Designing an antibody Fv against the delta subunit of DNA polymerase III

The target is the delta subunit of DNA polymerase III from Rhodobacterales, or possibly one domain of it.

Target sequence: MKDILNQLQDLRRPRLLIRAARHGVDNYRRERDLPRHIKSGALPRSGASLFKLMEIEAMENARRLGGEAEYNLVAHVDVLIAILGEARILRASRHEAGQIT

Starting antibody Fv: VH: QVQLVQSGAEVKKPGASVKLSCKASGFNFLKSDISWVRQAPGQGLEWMGEIIVEFGIINYAQKFQGRVTITADTSTSTAYMELSSLRSEDTAVYYCAREAPPAPTPPSYNDYDHFASWGQGTLVTVSS VL: DIQMTQSPSSLSASVGDKVTITCHASQGINKNLAWYQQKPGKAPKPLIYAASNLQSGVPSRFSGGGSGADYTLTISSLQPEDFATYYCQQLYSTPLTFGQGTKVEIK

Predicted complex (target, then binder):
């Protein structure tokens, strides 16, 4: 069993993509931005959203590696921003819970 | 006062592993990228890999893929590098370095433009 | 991987000389280039970032220039403390490769 934040550590992407996503993450707002990626009635908790987002991102990355015409750089950066935003929220919720106890 | 303080020298036999530490102070460790760079005796600088600390995202040089593990502990502001299956050619001084300025400049311009701070280096000697 | 080639590999110079070191990248790196100074037994010290910006505390006799794939470090009037090895580094894409170094020695 692999924790979703540990799966994020295995993320291997070009430096330019990661820099672009990091630039956008400070303006990420899950209620505004997450629905573009996850179609559900209520927004999932950040752990569940990360699993779905990483699946979506992996598909876009495969298109990039395959040189496919369907590859969309803007959409790839947008899902990476959401991944980083949700990871930040998840880390904050785990840290806060540990401090309470 | 920005500091990166590395663990002490190590002597290892071939086939062993070594885990080095790099304790950070005087800057926002969570928002930092930490790289590991080595220098064999009389040789140049060789980049090994980096960790984007906030997200735990790691990039390795292909040469070290499979033998190097880079981690960070934000609770102690400490980065780690572990190198396994050591050989005599792994004898080197190993540095940690912090990329990007701590200043509030726009992140797209200055974030990744040099290694601003370096640890003092850790000598690892691999000999039979 | 982006290869970084420095020229010359070593040079001998006298105090007061103008020294120019070049760094060639195997592709354009859009000024994502840094220069470092290293003395024996010491960690590298940053000199120049983003090809031409002087690190705080570095003397103004150091300057950087270039664009695309070709960059230079210039020391306008060499001082005794400048005898060291100099490295360029690209930070455009991983692996974040260094040049092989240029040793500046006393003549």
């Amino acid at each position: 069993m692999k924790d979703i934040l540990n799966q994020l550590q295995d993320l291997r992407r070009p430096r330019l993509l990661i820099r672009a996503a990091r630039h956008g993450v400070d303006n990420y707002r899950r209620e505004r931005d997450l629905p573009r990626h996850i179609k559900s009635g209520a927004l999932p908790r950040s752990g569940a959203s990360l699993f779905k987002l990483m699946e979506i991102e992996a598909m876009e990355n495969a298109r990039r590696l395959g040189g496919e015409a369907e590859y969309n750089l803007v959409a790839h950066v947008d899902v990476l921003i959401a991944i980083l935003g949700e990871a930040r929220i998840l880390r904050a919720s785990r840290h806060e819970a540990g401090q309470i106890t | 006062q920005v500091q990166l303080v590395q663990s002490g020298a190590e002597v290892k036999k071939p086939g062993a592993s070594v885990k080095l530490s790099c304790k950070a102070s005087g800057f926002n460790f969570l928002k930092s990228d930490i790289s590991w760079v080595r220098q064999a005796p009389g040789q140049g600088l060789e980049w090994m890999g980096e960790i984007i600390v906030e997200f735990g995202i790691i990039n390795y040089a292909q040469k070290f893929q499979g033998r190097v593990t880079i981690t960070a502990d934000t609770s102690t502001s400490t980065a780690y590098m572990e190198l396994s299956s050591l050989r005599s050619e792994d004898t080197a001084v190993y540095y940690c370095a912090r990329e990007a300025p701590p200043a509030p400049t726009p992140p797209s311009y200055n974030d990744y433009d040099h290694f601003a701070s370096w640890g003092q280096g850790t000598l690892v000697t691999v000999s039979s | 991987d982006i290869q970084m080639t420095q020229s010359p590999s070593s040079l001998s110079a006298s105090v007061g000389d103008k020294v120019t070191i070049t760094c060639h990248a195997s592709q354009g790196i859009n000024k994502n280039l840094a220069w470092y100074q290293q003395k024996p037994g010491k960690a590298p010290k940053p000199l120049i970032y983003a090809a031409s910006n002087l690190q705080s505390g570095v003397p103004s006799r150091f300057s950087g220039g270039g664009s695309g794939a070709d960059y230079t470090l210039t020391i306008s009037s060499l001082q005794p403390e400048d005898f060291a090895t100099y490295y360029c580094q690209q930070l455009y894409s991983t692996p974040l490769t260094f040049g092989q170094g240029t040793k500046v020695e006393i003549k």

The site is mostly helical and rich in arginine. It includes target R12, R15, R19, R22, R88 and R91, with hydrophobic residues such as L8, I18 and L84 among them. In the starting design, VH E50 and E99 form salt bridges with R15, VH D33 with R22, and VH E54 with R88.

Antibody residues carry a VH or VL label and are numbered sequentially along each chain; unlabelled residues are the target's. Each step makes a replacement in the incumbent, the best design so far. All structures and outcomes here are computed predictions of the interface, not measurements.

1. What does VH I52Q do? The isoleucine, in CDR-H2, rests against R22. Prediction: affinity falls. The glutamine keeps that contact and adds a hydrogen bond to R22, but the bond may not repay the cost of confining a flexible, polar side chain where a hydrophobic one fits.

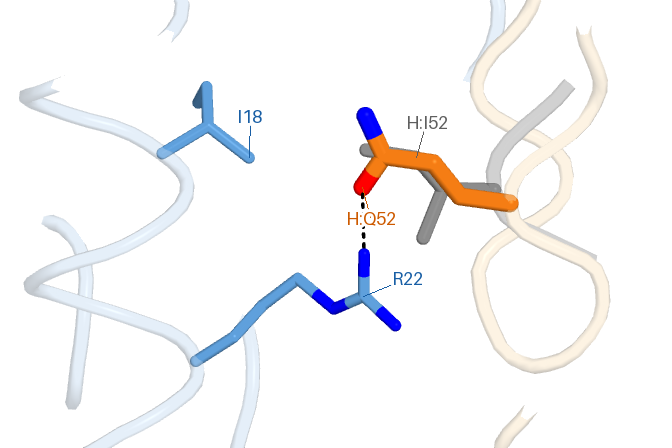
VH I52Q beside target I18 and R22, with the old side chain gray, the new one orange and target residues blue. The close-ups each come from a single predicted structure, whose polar contacts are dashed; the discussion ignores those that don't recur across predictions.

2. How does VH Y112D fare? This CDR-H3 tyrosine lies against R19 and R22 and hydrogen-bonds to the latter. Prediction: binding is essentially unchanged. The aspartate makes no lasting contact, but its neighbor VH D113 gains a salt bridge with R19, which may offset the loss of the ring.

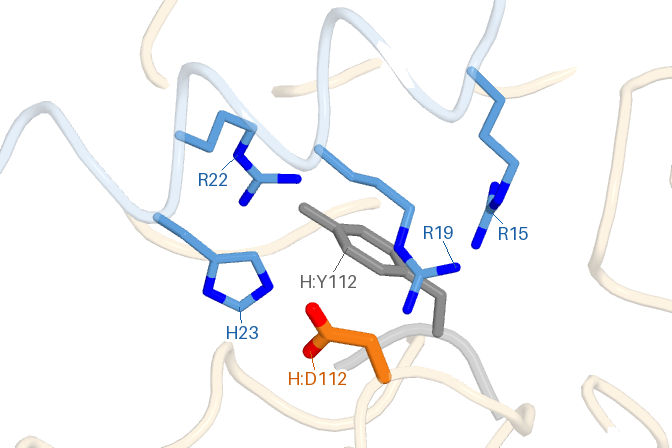
VH Y112D with target R15, R19, R22 and H23.

3. What follows from VH I57R? The CDR-H2 isoleucine only brushes L8, Q9, L11 and L84. Prediction: the variant comes out far behind. It has no reliable modelled pose, so its contacts cannot be read. A long, positive side chain is plausibly a poor match for a leucine-rich patch on an already positive surface.

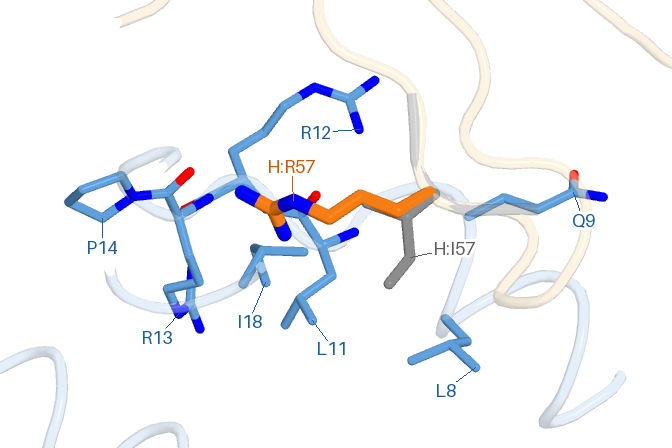
VH I57R, with the variant laid onto the earlier design's pose, near target L8, Q9, L11, R12, R13, P14 and I18.

4. What happens with VH A100P? This CDR-H3 alanine has no persistent contact with the target. Prediction: affinity rises, and the variant becomes the incumbent. The proline makes no lasting contact either, but VH D113 gains a salt bridge with R19. Proline restricts the backbone and may steady the loop in a useful shape. The bridge alone is a doubtful explanation, since it also appears in step 2 without a net gain.

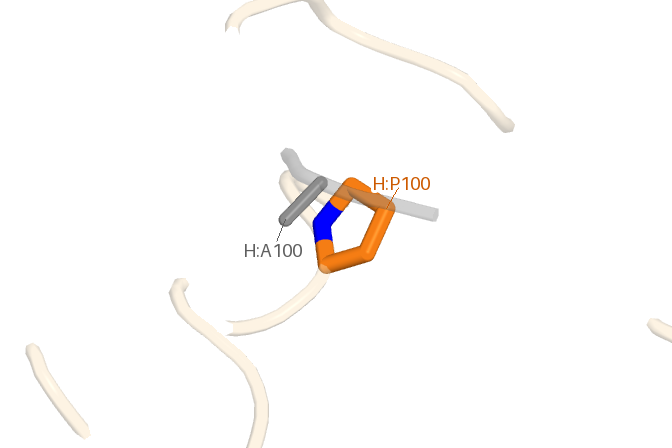
VH A100P, with no target residue close enough to be drawn.

5. What does VH F55Y do to an incumbent carrying VH P100? The phenylalanine, in CDR-H2, sits against L84. Prediction: this is a poorer binder. The tyrosine touches L8 and A87 as well as L84. Elsewhere, VH P102 meets R22, the VH A103 backbone hydrogen-bonds to H23, and VL T94 meets R15. These added contacts do not explain the decline.

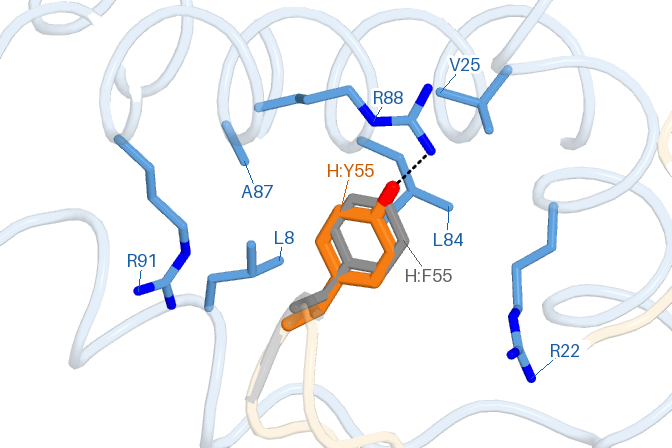
VH F55Y among target L8, R22, V25, L84, A87, R88 and R91.

6. How does VH E99W compare? In the incumbent, this CDR-H3 glutamate forms salt bridges with R15 and R19. Prediction: affinity falls sharply. Tryptophan lies against R15 but cannot pair with its charge, and the VH I58 backbone loses its hydrogen bond to R12. VH I52 now touches I18 and VH F55 touches L8, apparently small compensation for removing an acid that serves the arginine cluster.

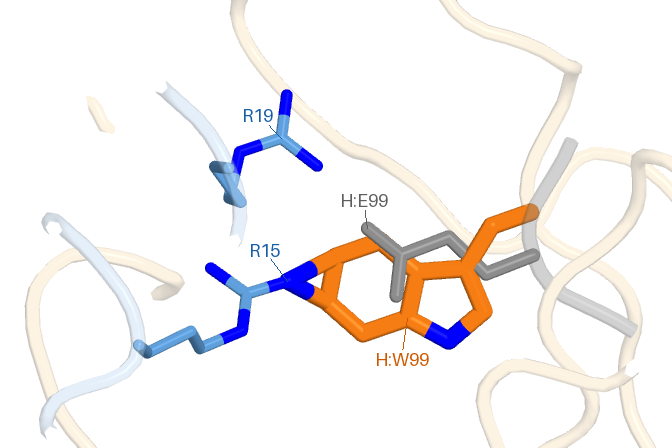
VH E99W with target R15 and R19.

7. What comes of VH Y109I? The CDR-H3 tyrosine leans on H23. Prediction: binding stays about level. The isoleucine gives up that contact, while its backbone hydrogen-bonds to R19. The exchange looks roughly even, suggesting that an aromatic ring is optional here.

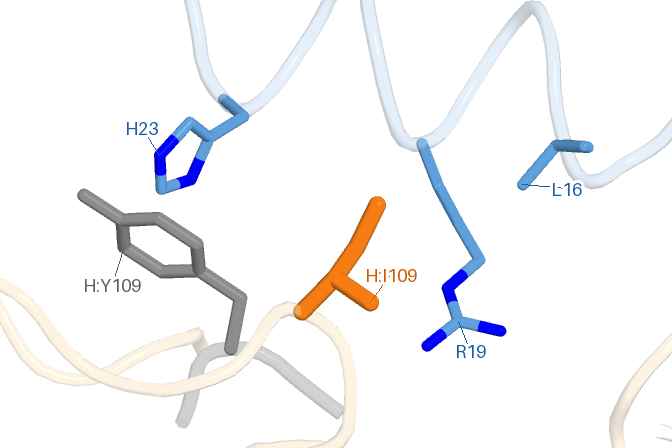
VH Y109I near target L16, R19 and H23.

8. What is the effect of VH K31E? This CDR-H1 lysine sits close to R88, positive charge beside positive charge. Prediction: binding is reduced. The glutamate forms no salt bridge with R88 and merely grazes R22. Reversing the charge thus brings no new pairing, though the contacts leave it unclear why the result is worse.

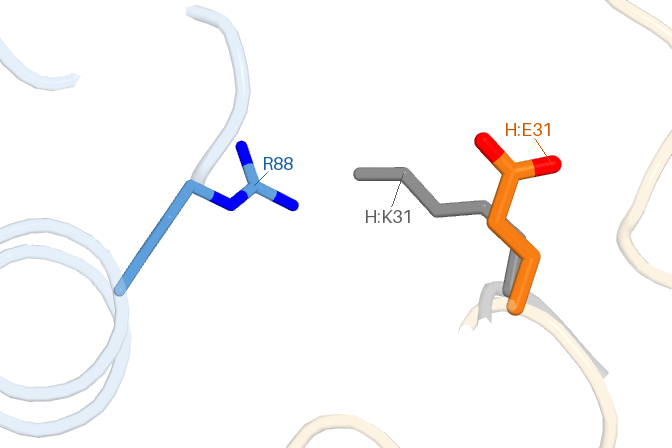
VH K31E and target R88.

9. Where does VH N59D lead? The CDR-H2 asparagine makes only faint contact with R12. Prediction: affinity hardly moves. The aspartate finds no steady partner on the target. An acid near an arginine probably offers little unless the geometry lets them pair.

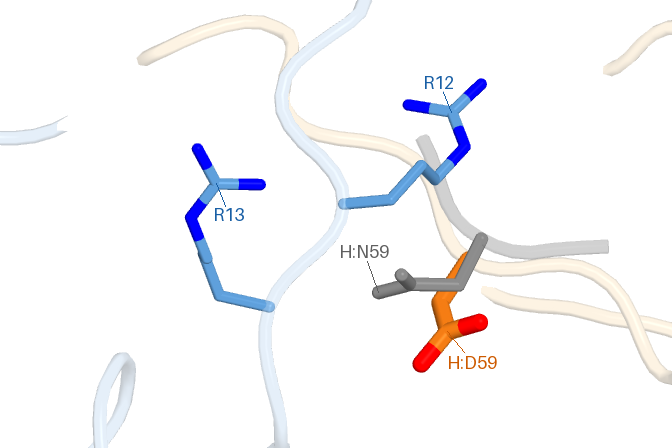
VH N59D near target R12 and R13.

10. What about VH D113Y? This CDR-H3 aspartate holds the salt bridge with R19 gained in step 4. Prediction: the variant roughly ties with the incumbent. Tyrosine settles against R19, and VH P102 gains contact with R22. Aromatic rings can associate well with arginine, so this packing may stand in for the charge pair.

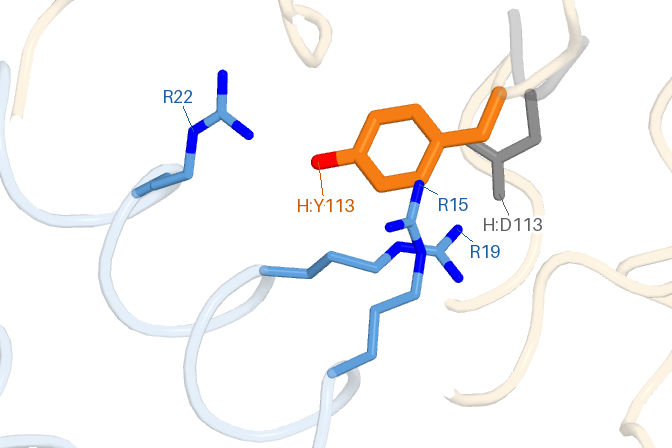
VH D113Y with target R15, R19 and R22.

11. How does VL S93L turn out? The serine, in CDR-L3, is only just in contact with R15. Prediction: this is a much poorer binder. The leucine has no lasting target contact, and across the interface the VH I58 backbone loses its hydrogen bond to R12. The larger side chain may shift how the antibody sits, so even a lightly engaged position can matter.

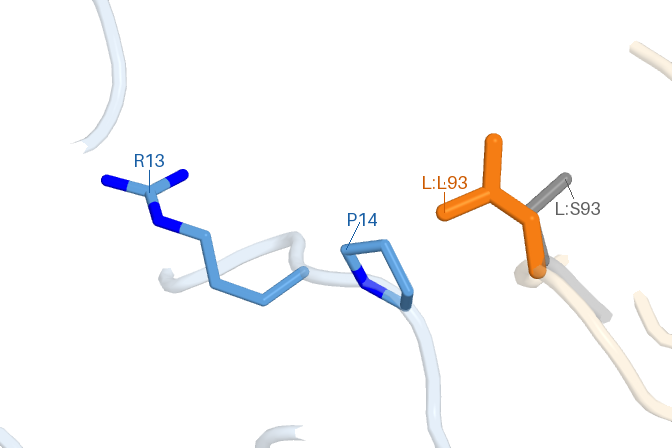
VL S93L, with the old binder laid onto the new pose, near target R13 and P14.

12. What does VH I58T change? This CDR-H2 isoleucine engages the target through a backbone hydrogen bond to R12. Prediction: the variant comes out ahead and takes over as incumbent. Threonine keeps that bond and adds a side-chain hydrogen bond to R12, while both its backbone and side chain bond to the backbone of Q9. It branches like isoleucine but carries a hydroxyl, which seems to suit these polar partners.

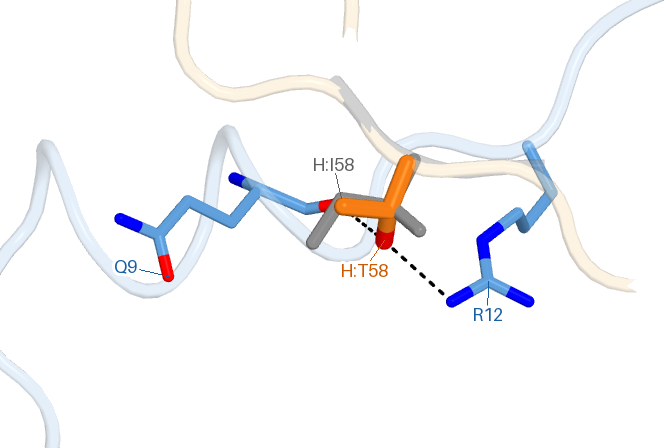
VH I58T with target Q9 and R12.

13. How does VH P102V perform? The CDR-H3 proline lightly touches R22. Prediction: affinity drops. Valine makes contact with H23 instead, but it also frees a backbone that proline constrains. The loop's shape may be worth more than the new contact.

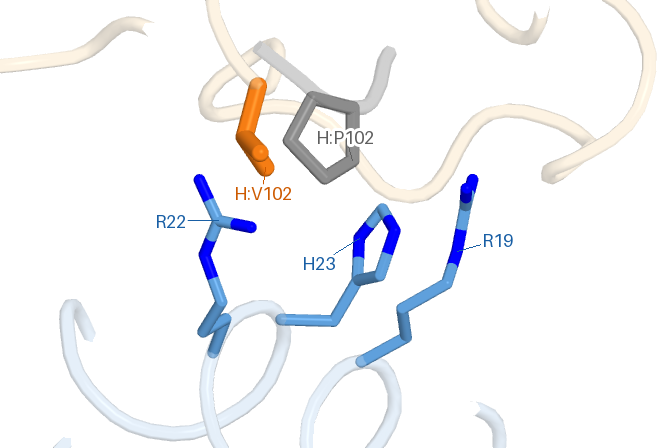
VH P102V near target R19, R22 and H23.

14. What results from VL L96F? This CDR-L3 leucine is nestled against R15. Prediction: binding is greatly reduced. Phenylalanine still touches R15, but the VL L91 backbone loses its hydrogen bond to that arginine. The bulkier ring probably disturbs the close fit around R15, where both antibody chains converge.

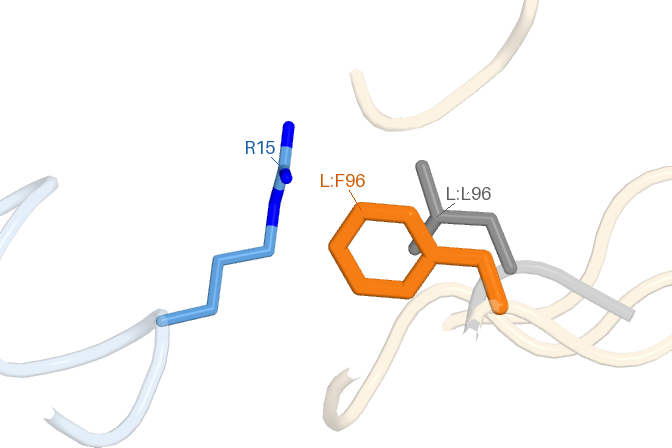
VL L96F and target R15.

15. What does VH F55Y do to an incumbent that also carries VH T58? As before, the phenylalanine contacts L84. Prediction: binding is improved, making this the new incumbent. Tyrosine covers L84 and A87, and VH P102 gains contact with H23, although VH T58 loses its bonds to Q9. The only sequence difference from the variant in step 5 is VH I58T, so the tyrosine's value appears to depend on that nearby residue. The contacts do not settle why.

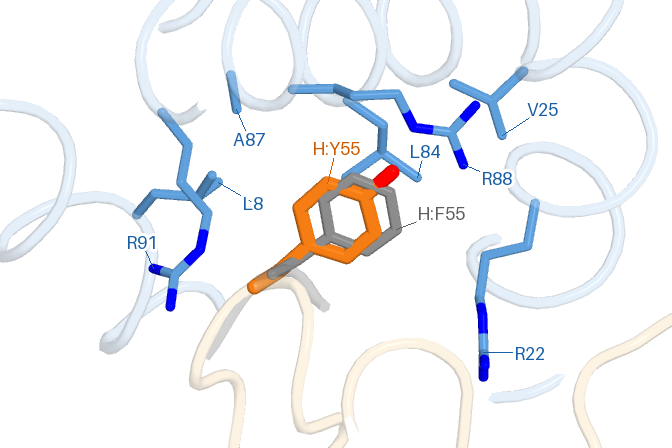
VH F55Y in the design carrying VH T58, among target L8, R22, V25, L84, A87, R88 and R91.

The best design overall carries VH A100P, I58T and F55Y. It is a far better predicted binder than the start, and its interface is modelled with confidence.

Final sequence: VH: QVQLVQSGAEVKKPGASVKLSCKASGFNFLKSDISWVRQAPGQGLEWMGEIIVEYGITNYAQKFQGRVTITADTSTSTAYMELSSLRSEDTAVYYCAREPPPAPTPPSYNDYDHFASWGQGTLVTVSS VL: DIQMTQSPSSLSASVGDKVTITCHASQGINKNLAWYQQKPGKAPKPLIYAASNLQSGVPSRFSGGGSGADYTLTISSLQPEDFATYYCQQLYSTPLTFGQGTKVEIK

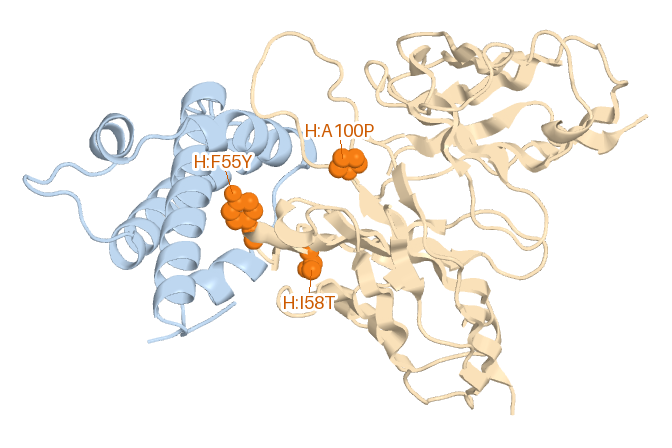
The whole final complex, with the target pale blue, the antibody pale orange and side chains that differ from the start as orange spheres.

What does this target want from a binder? The predictions favor acids placed to pair with its arginines: VH E50 and E99 with R15, VH D33 with R22, and VH E54 with R88. Of these, only VH E99 is probed by a replacement. VH D113 also pairs with R15 and R19 in the final model, though tyrosine does about as well there when tried. Around R15, they favor keeping VL L96, a small residue at VL 93 and the backbone hydrogen bond from VL L91.

In CDR-H2, the predictions favor isoleucine at VH 52 and 57, threonine at VH 58 to hydrogen-bond with R12, and an aromatic ring at VH 55 against L84, with tyrosine preferred only alongside that threonine. In CDR-H3, they favor prolines at VH 100 and 102, probably for loop shape, while VH 109 and 112 are more forgiving.

They argue against arginine at VH 57, tryptophan in place of VH E99 and extra bulk at VL 93 or 96. Adding acids simply because the site is positive brings no predicted gain at VH 31, 59 or 112, where none finds a steady partner.